Q: The target is PhnG, a phosphonate C-P lyase system protein from Desulfobulbaceae, with this sequence: MQIKRENLNDLLQEIAREDVQHLADRISRRAVIHILQHSTQHTLLVPVFDPVSQSRFYSGEALVTSAVVQVNGCNGWAMVMDDQPELALAIAVLDGAWGAVLFREDIARLVQQGIRSRTLTRQRQQNEVAATEVNFDLL

The starting binder is a nanobody, numbered sequentially along its chain: QVQLQESGGGLVQPGGSLRLSCAASGSISNIYAMGWYRQPPGKQREWVATIYLFGTTEYADSVKGRFAISRDNAKNTVYLQMNDLKPEDTAVYYCNADFHRGESWGQGTQVTVSS

Co-folded model of the target and the binder:
Amino acid sequence: MQIKRENLNDLLQEIAREDVQHLADRISRRAVIHILQHSTQHTLLVPVFDPVSQSRFYSGEALVTSAVVQVNGCNGWAMVMDDQPELALAIAVLDGAWGAVLFREDIARLVQQGIRSRTLTRQRQQNEVAATEVNFDLL
Amino acid sequence: QVQLQESGGGLVQPGGSLRLSCAASGSISNIYAMGWYRQPPGKQREWVATIYLFGTTEYADSVKGRFAISRDNAKNTVYLQMNDLKPEDTAVYYCNADFHRGESWGQGTQVTVSS
Repeated sequence: MQIKRENLNDLLQEIAREDVQHLADRISRRAVIHILQHSTQHTLLVPVFDPVSQSRFYSGEALVTSAVVQVNGCNGWAMVMDDQPELALAIAVLDGAWGAVLFREDIARLVQQGIRSRTLTRQRQQNEVAATEVNFDLL
Repeated sequence: QVQLQESGGGLVQPGGSLRLSCAASGSISNIYAMGWYRQPPGKQREWVATIYLFGTTEYADSVKGRFAISRDNAKNTVYLQMNDLKPEDTAVYYCNADFHRGESWGQGTQVTVSS
């Protein structure tokens, strides 16, 4: 499977945070890490396109945490849902390491775990819906 | 330059508890691990516990289950909660900070476990 760097931020949030943080600690022993932006909370407006009015409006606000680092001189970035300052920094480290061509096999292994976890969750939810729909045909 | 200031040592009875603190200041941006070592009377310094930048912890077998290392990132302070203390835990405890081009040590704080 080909892993694209732009998907790291999303997929790494599907994994147990302890596994992401553990790999970030392994990277920090082998690479020089500079924090360019410490974890910072933001409120983002959630845009929704209204197909009836053909316009965009904002349906609410989302709390996110972002961070920016350098890993051996390569910039790494993260934006994670909710107030998660340690996870934001850890994902930023993994993103920077990926760009620096460091620990890519280990990062790919975690991303694969995230993909599998998301797939299993979606399959479980679909199976629950399908079980309900079996009785629908009798109505 | 990193400065480490330990506190929390003292005299305690067997089975008792102490919490050590280590505040880091100075050029702390390159620290990837902080931890505790101890030097018992007449013995070599030995590793006790480490906490890494993103929260991974490791412990010496002799203290697992009794000691807990933690960090307050806002205060740049590392703690060692020592429970169920035994006479063999008597030592000078040193805070340590690791970075790629070396390490820094605190001055040490005495812990004495005695009846």

A: All structures and binding effects here are computed predictions, not measurements.

Q: The first step edits the binder's histidine 100 to phenylalanine. Is it predicted to bind more tightly or more loosely than the reference, the best design so far?

A: More loosely. His100, in CDR3, hydrogen-bonds to the backbone of the target's Ser28 and Ala31 and rests against Arg29, Ala31 and Val32. With phenylalanine, the binder has no reliable placement. The new ring cannot make those bonds, which probably matters in this design. The edit is dropped.

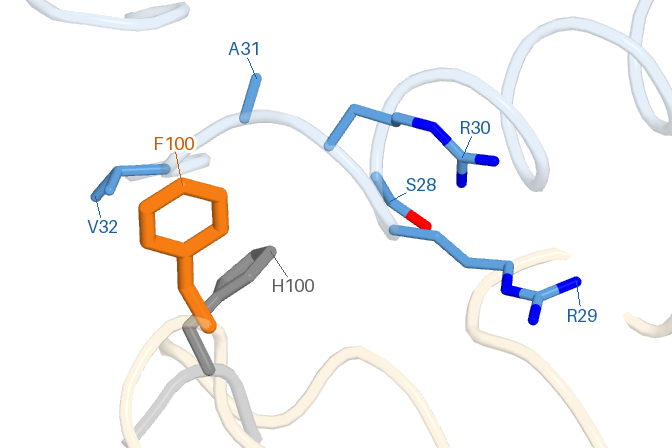
Histidine 100 to phenylalanine near the target's Ser28, Ala31 and Val32, with the old side chain gray, the new one orange and target residues blue. The close-ups each come from a single predicted structure, whose polar contacts are dashed; only those that persist from model to model count as bonds in the text.

Q: Good or bad for binding: threonine 56 to lysine?

A: Bad, by prediction. Thr56, in CDR2, lies against the target's His22 and Asp25, hydrogen-bonding to Asp25 through both backbone and side chain. Lysine might seem a natural partner for aspartate, but the modelled complex becomes uncertain. A long, flexible chain may be a poor substitute for a short, well-placed hydroxyl. Thr56 stays.

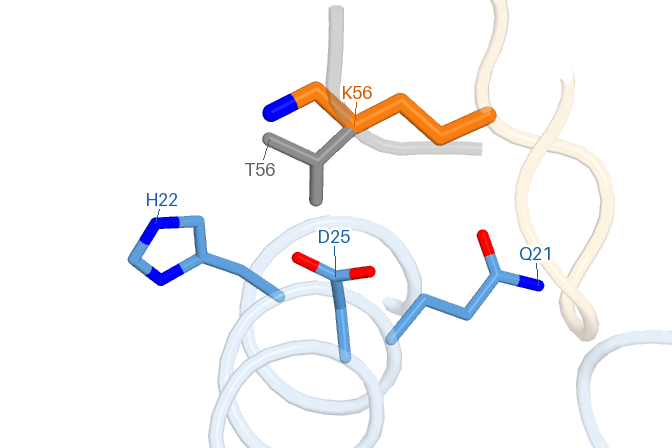
Threonine 56 to lysine, with the target's Gln21, His22 and Asp25.

Q: Is the phenylalanine 54 to tyrosine variant predicted to bind more strongly?

A: No, it appears weaker. Phe54, in CDR2, nestles among the target's helical residues Gln21, Ala24, Asp25, Leu89, Ala90 and Val93, and its backbone bonds to Asp25. Tyrosine leaves the binding position unresolved. Its hydroxyl plausibly finds neither room nor a partner in this largely nonpolar pocket, and the edit is discarded.

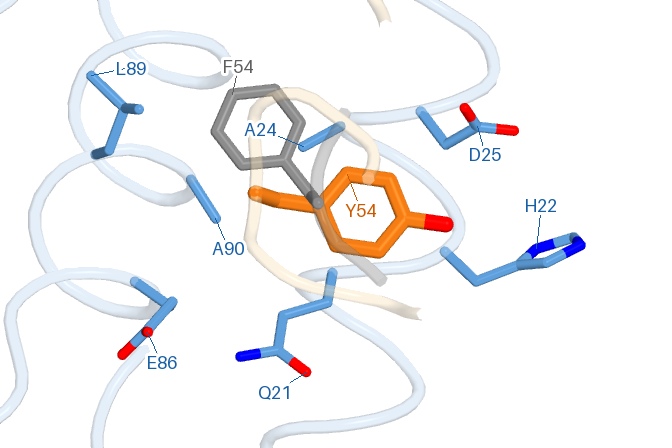
Phenylalanine 54 to tyrosine, with the target's Ala24, Asp25, Leu89 and Ala90.

Q: What about phenylalanine 54 to leucine: tighter or looser?

A: Looser in the prediction, again without a dependable arrangement. Leucine is nonpolar, but smaller and branched, so it probably cannot fill the space from Ala24 to Val93 as the flat ring does. Together, the two substitutions suggest that shape matters as well as hydrophobicity. Phe54 stays.

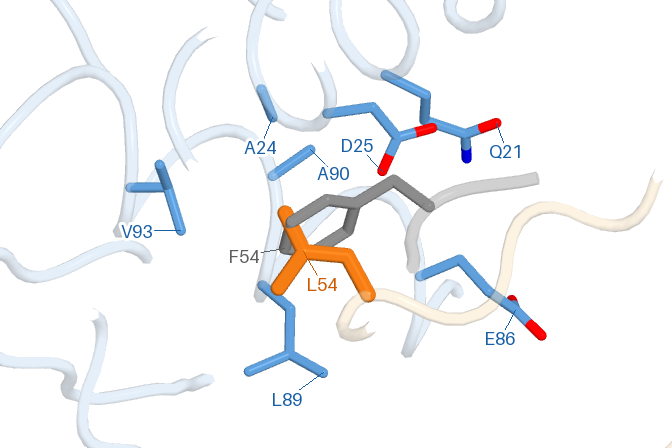
Phenylalanine 54 to leucine, with the target's Ala24, Leu89, Ala90 and Val93.

Q: Is histidine 100 to isoleucine good or bad?

A: It is predicted to be bad, and no trustworthy complex emerges. Like phenylalanine, isoleucine cannot hydrogen-bond to the backbone of the target's Ser28 and Ala31, and the starting design seems to need those bonds. The reference is unchanged.

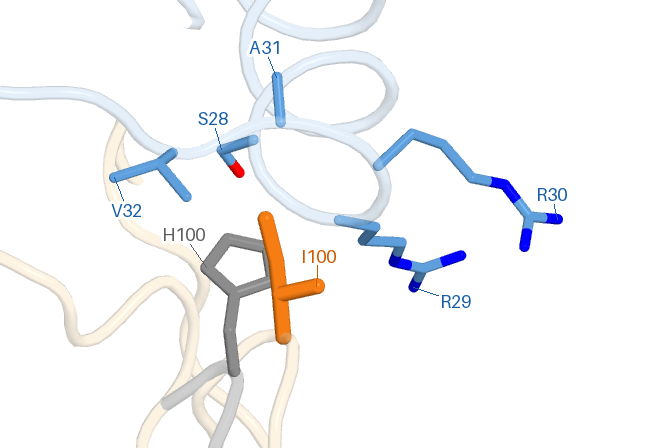
Histidine 100 to isoleucine, with the target's Ser28 through Val32.

Q: Does leucine 53 to methionine strengthen predicted binding?

A: Yes, it appears to. Either residue at this CDR2 position bonds through its backbone to the target's Asp25, while the binder's Tyr52 loses a hydrogen bond to the target's Arg29. These contacts do not explain the gain, though flexible methionine may let the loop settle more comfortably. This variant becomes the reference.

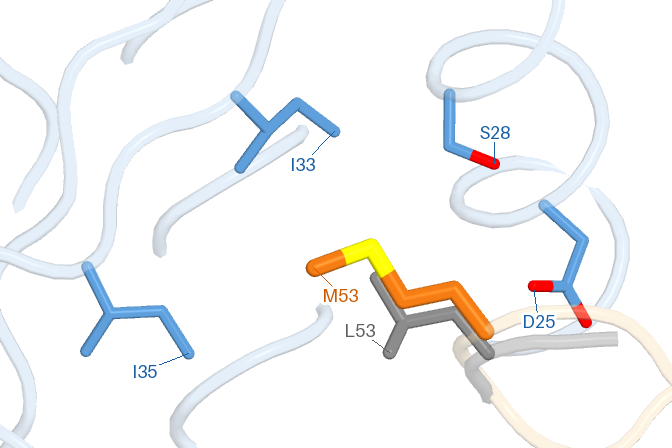
Leucine 53 to methionine, with the target's Asp25, Ser28, Ile33 and Ile35.

Q: With aspartate 98 to lysine, is binding expected to be tighter or looser?

A: Tighter than the reference. Neither residue at this CDR3 position keeps in touch with the target. Elsewhere, Phe54 trades contact with the target's Gln21 for Ile33. The charge reversal may act indirectly, but the cause is unclear. Lys98 is carried forward.

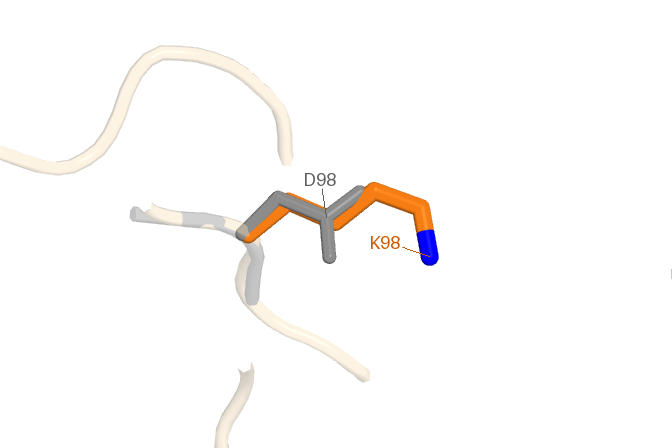
Aspartate 98 to lysine, with no target residue near enough to draw.

Q: The next step combines alanine 33 to serine, tyrosine 52 to asparagine, phenylalanine 99 to tryptophan and histidine 100 to phenylalanine. Good or bad?

A: Good, according to the prediction. The binder's positions 33 and 99 make no lasting contact before or after. Asn52 keeps tyrosine's contact with the target's Asp25 but loses Arg29. Phe100 gives up histidine's bonds to the target backbone and lies against Arg30, Ala31 and Val32.

Meanwhile, Asn30 in CDR1 gains contact with the target's strand residue Ile33, including a backbone-to-backbone hydrogen bond. Met53 leaves Asp25, Ser28 and Ile33 for Leu89. The new strand contact may be why phenylalanine is now tolerated at 100, but no single edit can be credited. All four are kept.

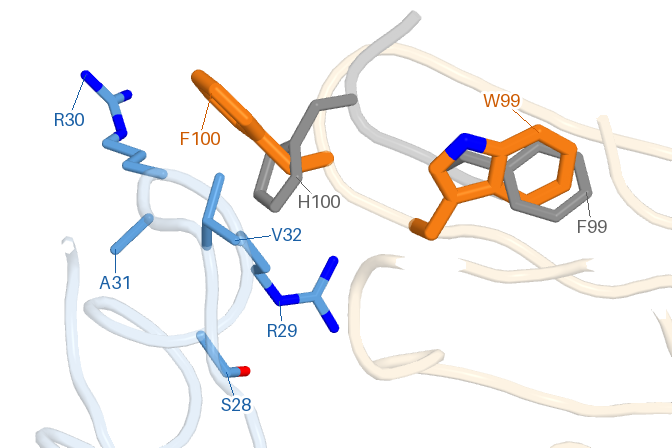
Histidine 100 to phenylalanine and phenylalanine 99 to tryptophan, with the target's Ser28 through Val32.

Q: Is methionine 53 to tyrosine predicted to bind more strongly?

A: No, it appears far weaker. Met53 leans on the target's Leu89, whereas with tyrosine the binder cannot be placed with confidence. A bulky, rigid ring may crowd a spot that accommodates leucine or methionine, right beside Phe54. Met53 stays.

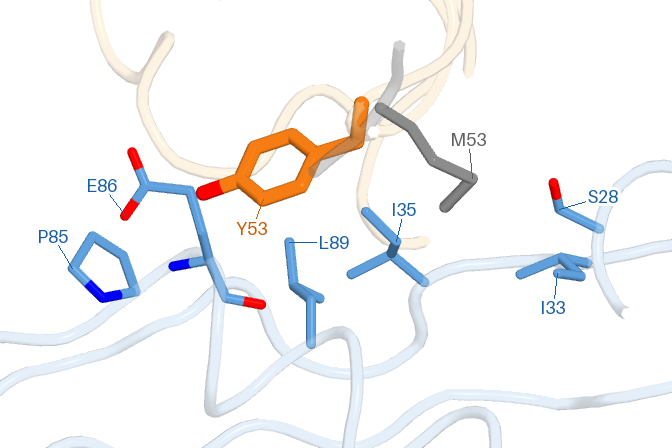
Methionine 53 to tyrosine, with the target's Ile33, Ile35, Glu86 and Leu89.

Q: Now serine 29 to leucine with phenylalanine 100 to isoleucine: tighter or looser?

A: Predicted tighter. Ser29, in CDR1, only grazes the target's Val32, Ile33 and His34, while Leu29 sits against Val32. Ile100 keeps Arg30 and Ala31 but releases Val32. Both Asn30 and Phe54 gain the target's Ser28, the former by a hydrogen bond to its backbone. Asn30 loses its backbone-to-backbone bond with Ile33, and Met53 loses Leu89.

The binder may sit closer around Ser28, though this step alone cannot separate the two edits. Both enter the reference.

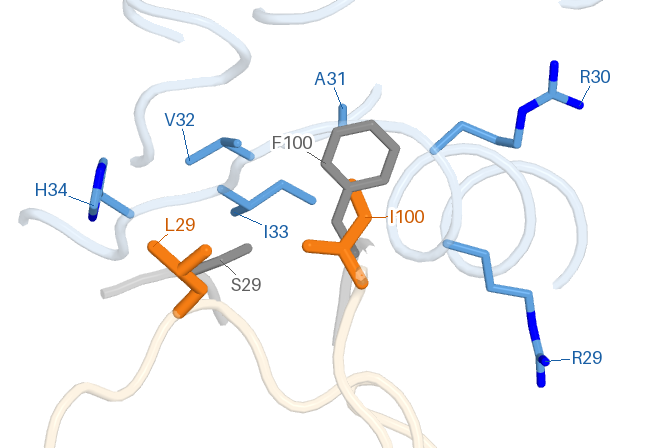
Phenylalanine 100 to isoleucine and serine 29 to leucine, with the target's Arg30, Ala31, Val32 and Ile33.

Q: Good or bad: asparagine 30 to arginine with threonine 56 to isoleucine?

A: Very bad, as computed. Asn30 hydrogen-bonds to the backbone of the target's Ser28 and Ile33, but Arg30 in the binder finds no stable contact. Ile56 presses on the target's His22 and Asp25, where Thr56 by now only brushes Gln21. Asn52 swaps packing against Asp25 for a hydrogen bond, Tyr32 loses Ser28, and Phe54 loses its backbone bond to Gln21.

Arginine may be too long to fit against the strand, or isoleucine may displace CDR2. The blame cannot be divided, and neither is kept.

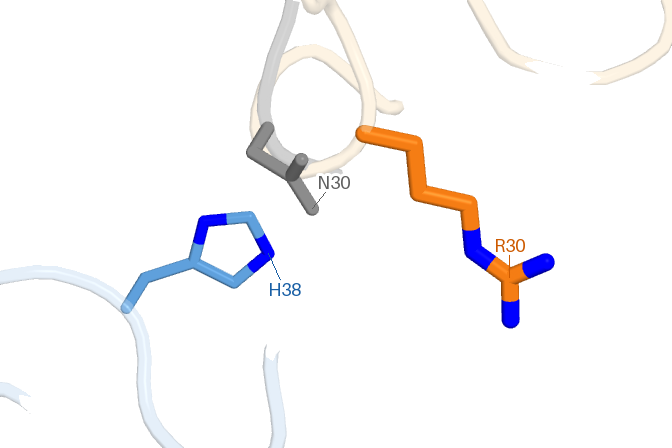
Asparagine 30 to arginine, with the old binder laid onto the new pose and the target's His38 drawn.

Q: Does isoleucine 100 to phenylalanine give stronger predicted binding?

A: No, it appears much weaker. The ring adds the target's Val32 to Arg30 and Ala31, but Asn30 and Phe54 both lose their hold on Ser28. The larger side chain probably nudges the binder away from that spot, so an extra local contact costs more elsewhere. Ile100 stays, although the same residue is unfavorable in the starting design: the preference here depends on the rest of the binder.

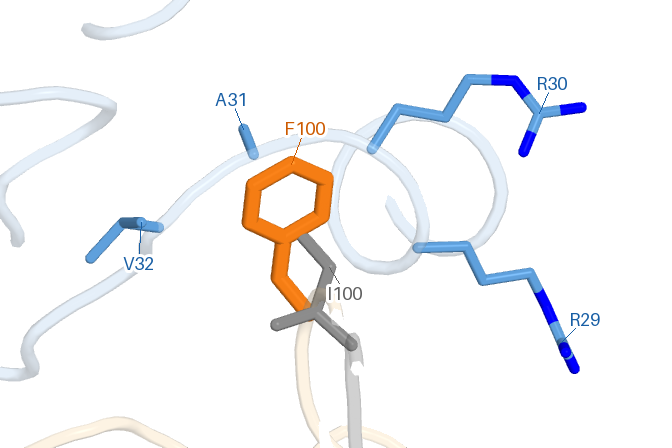
Isoleucine 100 to phenylalanine, with the target's Arg29 through Val32.

Q: Is threonine 56 to glycine tighter or looser?

A: Neither; it is predicted to bind about as well. Thr56 merely skims the target's Gln21, and glycine makes no lasting contact. With its original bonds to Asp25 already gone, this side chain seems dispensable. The reference stands.

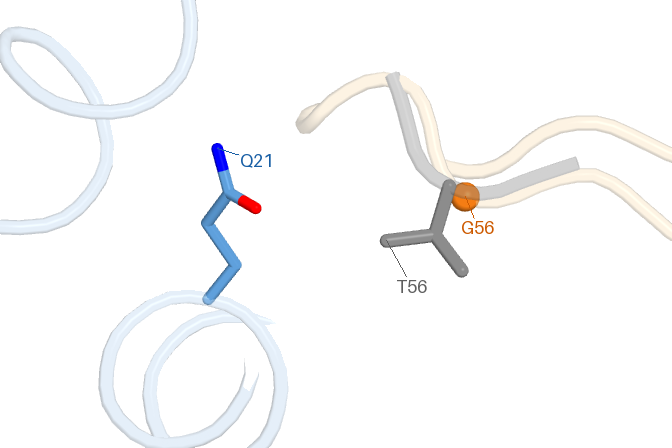
Threonine 56 to glycine, with the target's Gln21.

Q: Take leucine 29 to serine, asparagine 30 to isoleucine, glycine 55 to lysine and isoleucine 100 to aspartate together. Good or bad?

A: Neither, in the prediction. Ser29 has only glancing contacts in place of leucine's with the target's Val32. Ile30 loses the bond to Ser28 but pairs backbone to backbone with Ile33 and lies against Ile33 and Ile35, a suitably nonpolar surface. Lys55 reaches the oppositely charged Glu86, which glycine hardly meets. Asp100 moves from Arg30 and Ala31 to Val32.

Met53 gains Ile33 and Leu89, while Phe54 loses Gln21 and Ser28. Gains and losses may cancel, and the edits are not adopted.

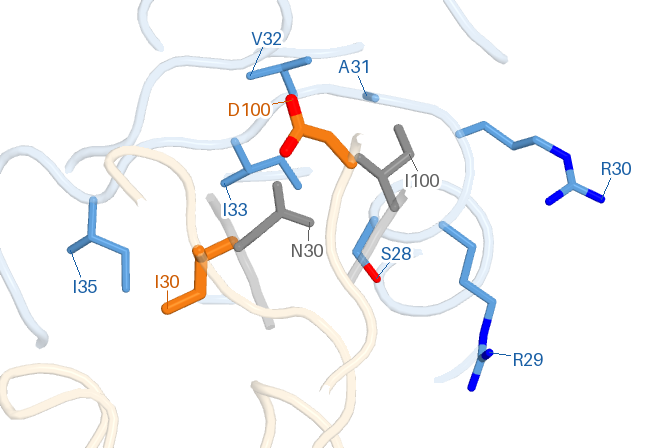
Asparagine 30 to isoleucine and isoleucine 100 to aspartate, with the target's Ser28 through Ile33, and Ile35.

Q: Is leucine 29 to serine alone predicted to bind more strongly?

A: No, it appears comparable. Firm contact with the target's Val32 gives way to light touches on Val32, Ile33 and His34, at little apparent cost. This points to Ile100 as the main source of the earlier gain from that pair of edits. Leu29 is retained.

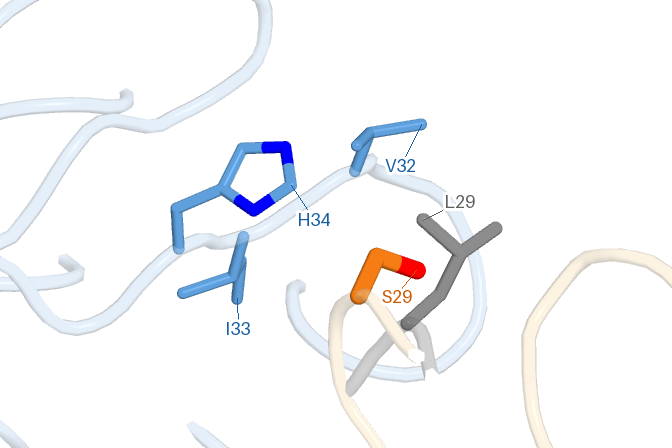
Leucine 29 to serine, with the target's Val32, Ile33 and His34.

Q: Which design is best overall?

A: The reference carrying Leu29, Ser33, Asn52, Met53, Lys98, Trp99 and Ile100. It is predicted to bind far better than the start, with a confidently modelled interface: QVQLQESGGGLVQPGGSLRLSCAASGSILNIYSMGWYRQPPGKQREWVATINMFGTTEYADSVKGRFAISRDNAKNTVYLQMNDLKPEDTAVYYCNAKWIRGESWGQGTQVTVSS

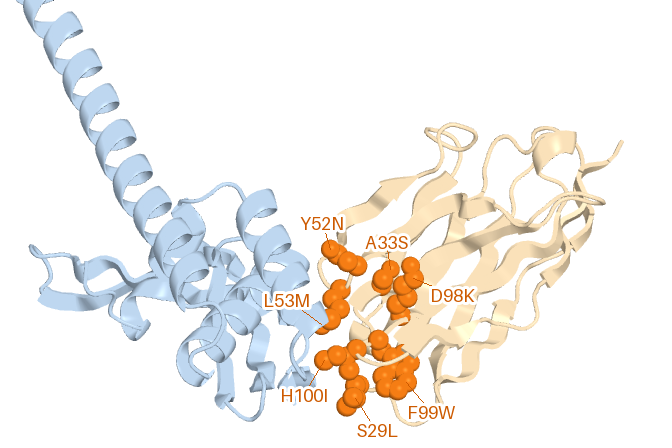
The whole final complex, with the target pale blue, the binder pale orange and side chains that differ from the start as orange spheres.

Q: What does this target want from a binder?

A: The predictions favor phenylalanine at binder position 54, filling the pocket around the target's Ala24, Leu89, Ala90 and Val93, reaching Asp25 and Ser28, and bonding through its backbone to Gln21. They favor a compact residue at 30, such as asparagine bonding to the backbone of Ser28 and Ile33. Isoleucine suits 100, against Arg30 and Ala31, once the other edits are present. Supporting contacts run from the binder's Tyr32 to Ser28 and Arg29, from Asn52 to Asp25, and from framework Ala74 to His38. Methionine at 53 and lysine at 98 are favored for less evident reasons.

In the final setting, 29 tolerates serine and 56 glycine. The predictions disfavor tyrosine or leucine at 54, tyrosine at 53, phenylalanine in place of Ile100, and arginine at 30 combined with isoleucine at 56. In the starting setting, they also disfavor lysine at 56 and a lone nonpolar replacement for His100.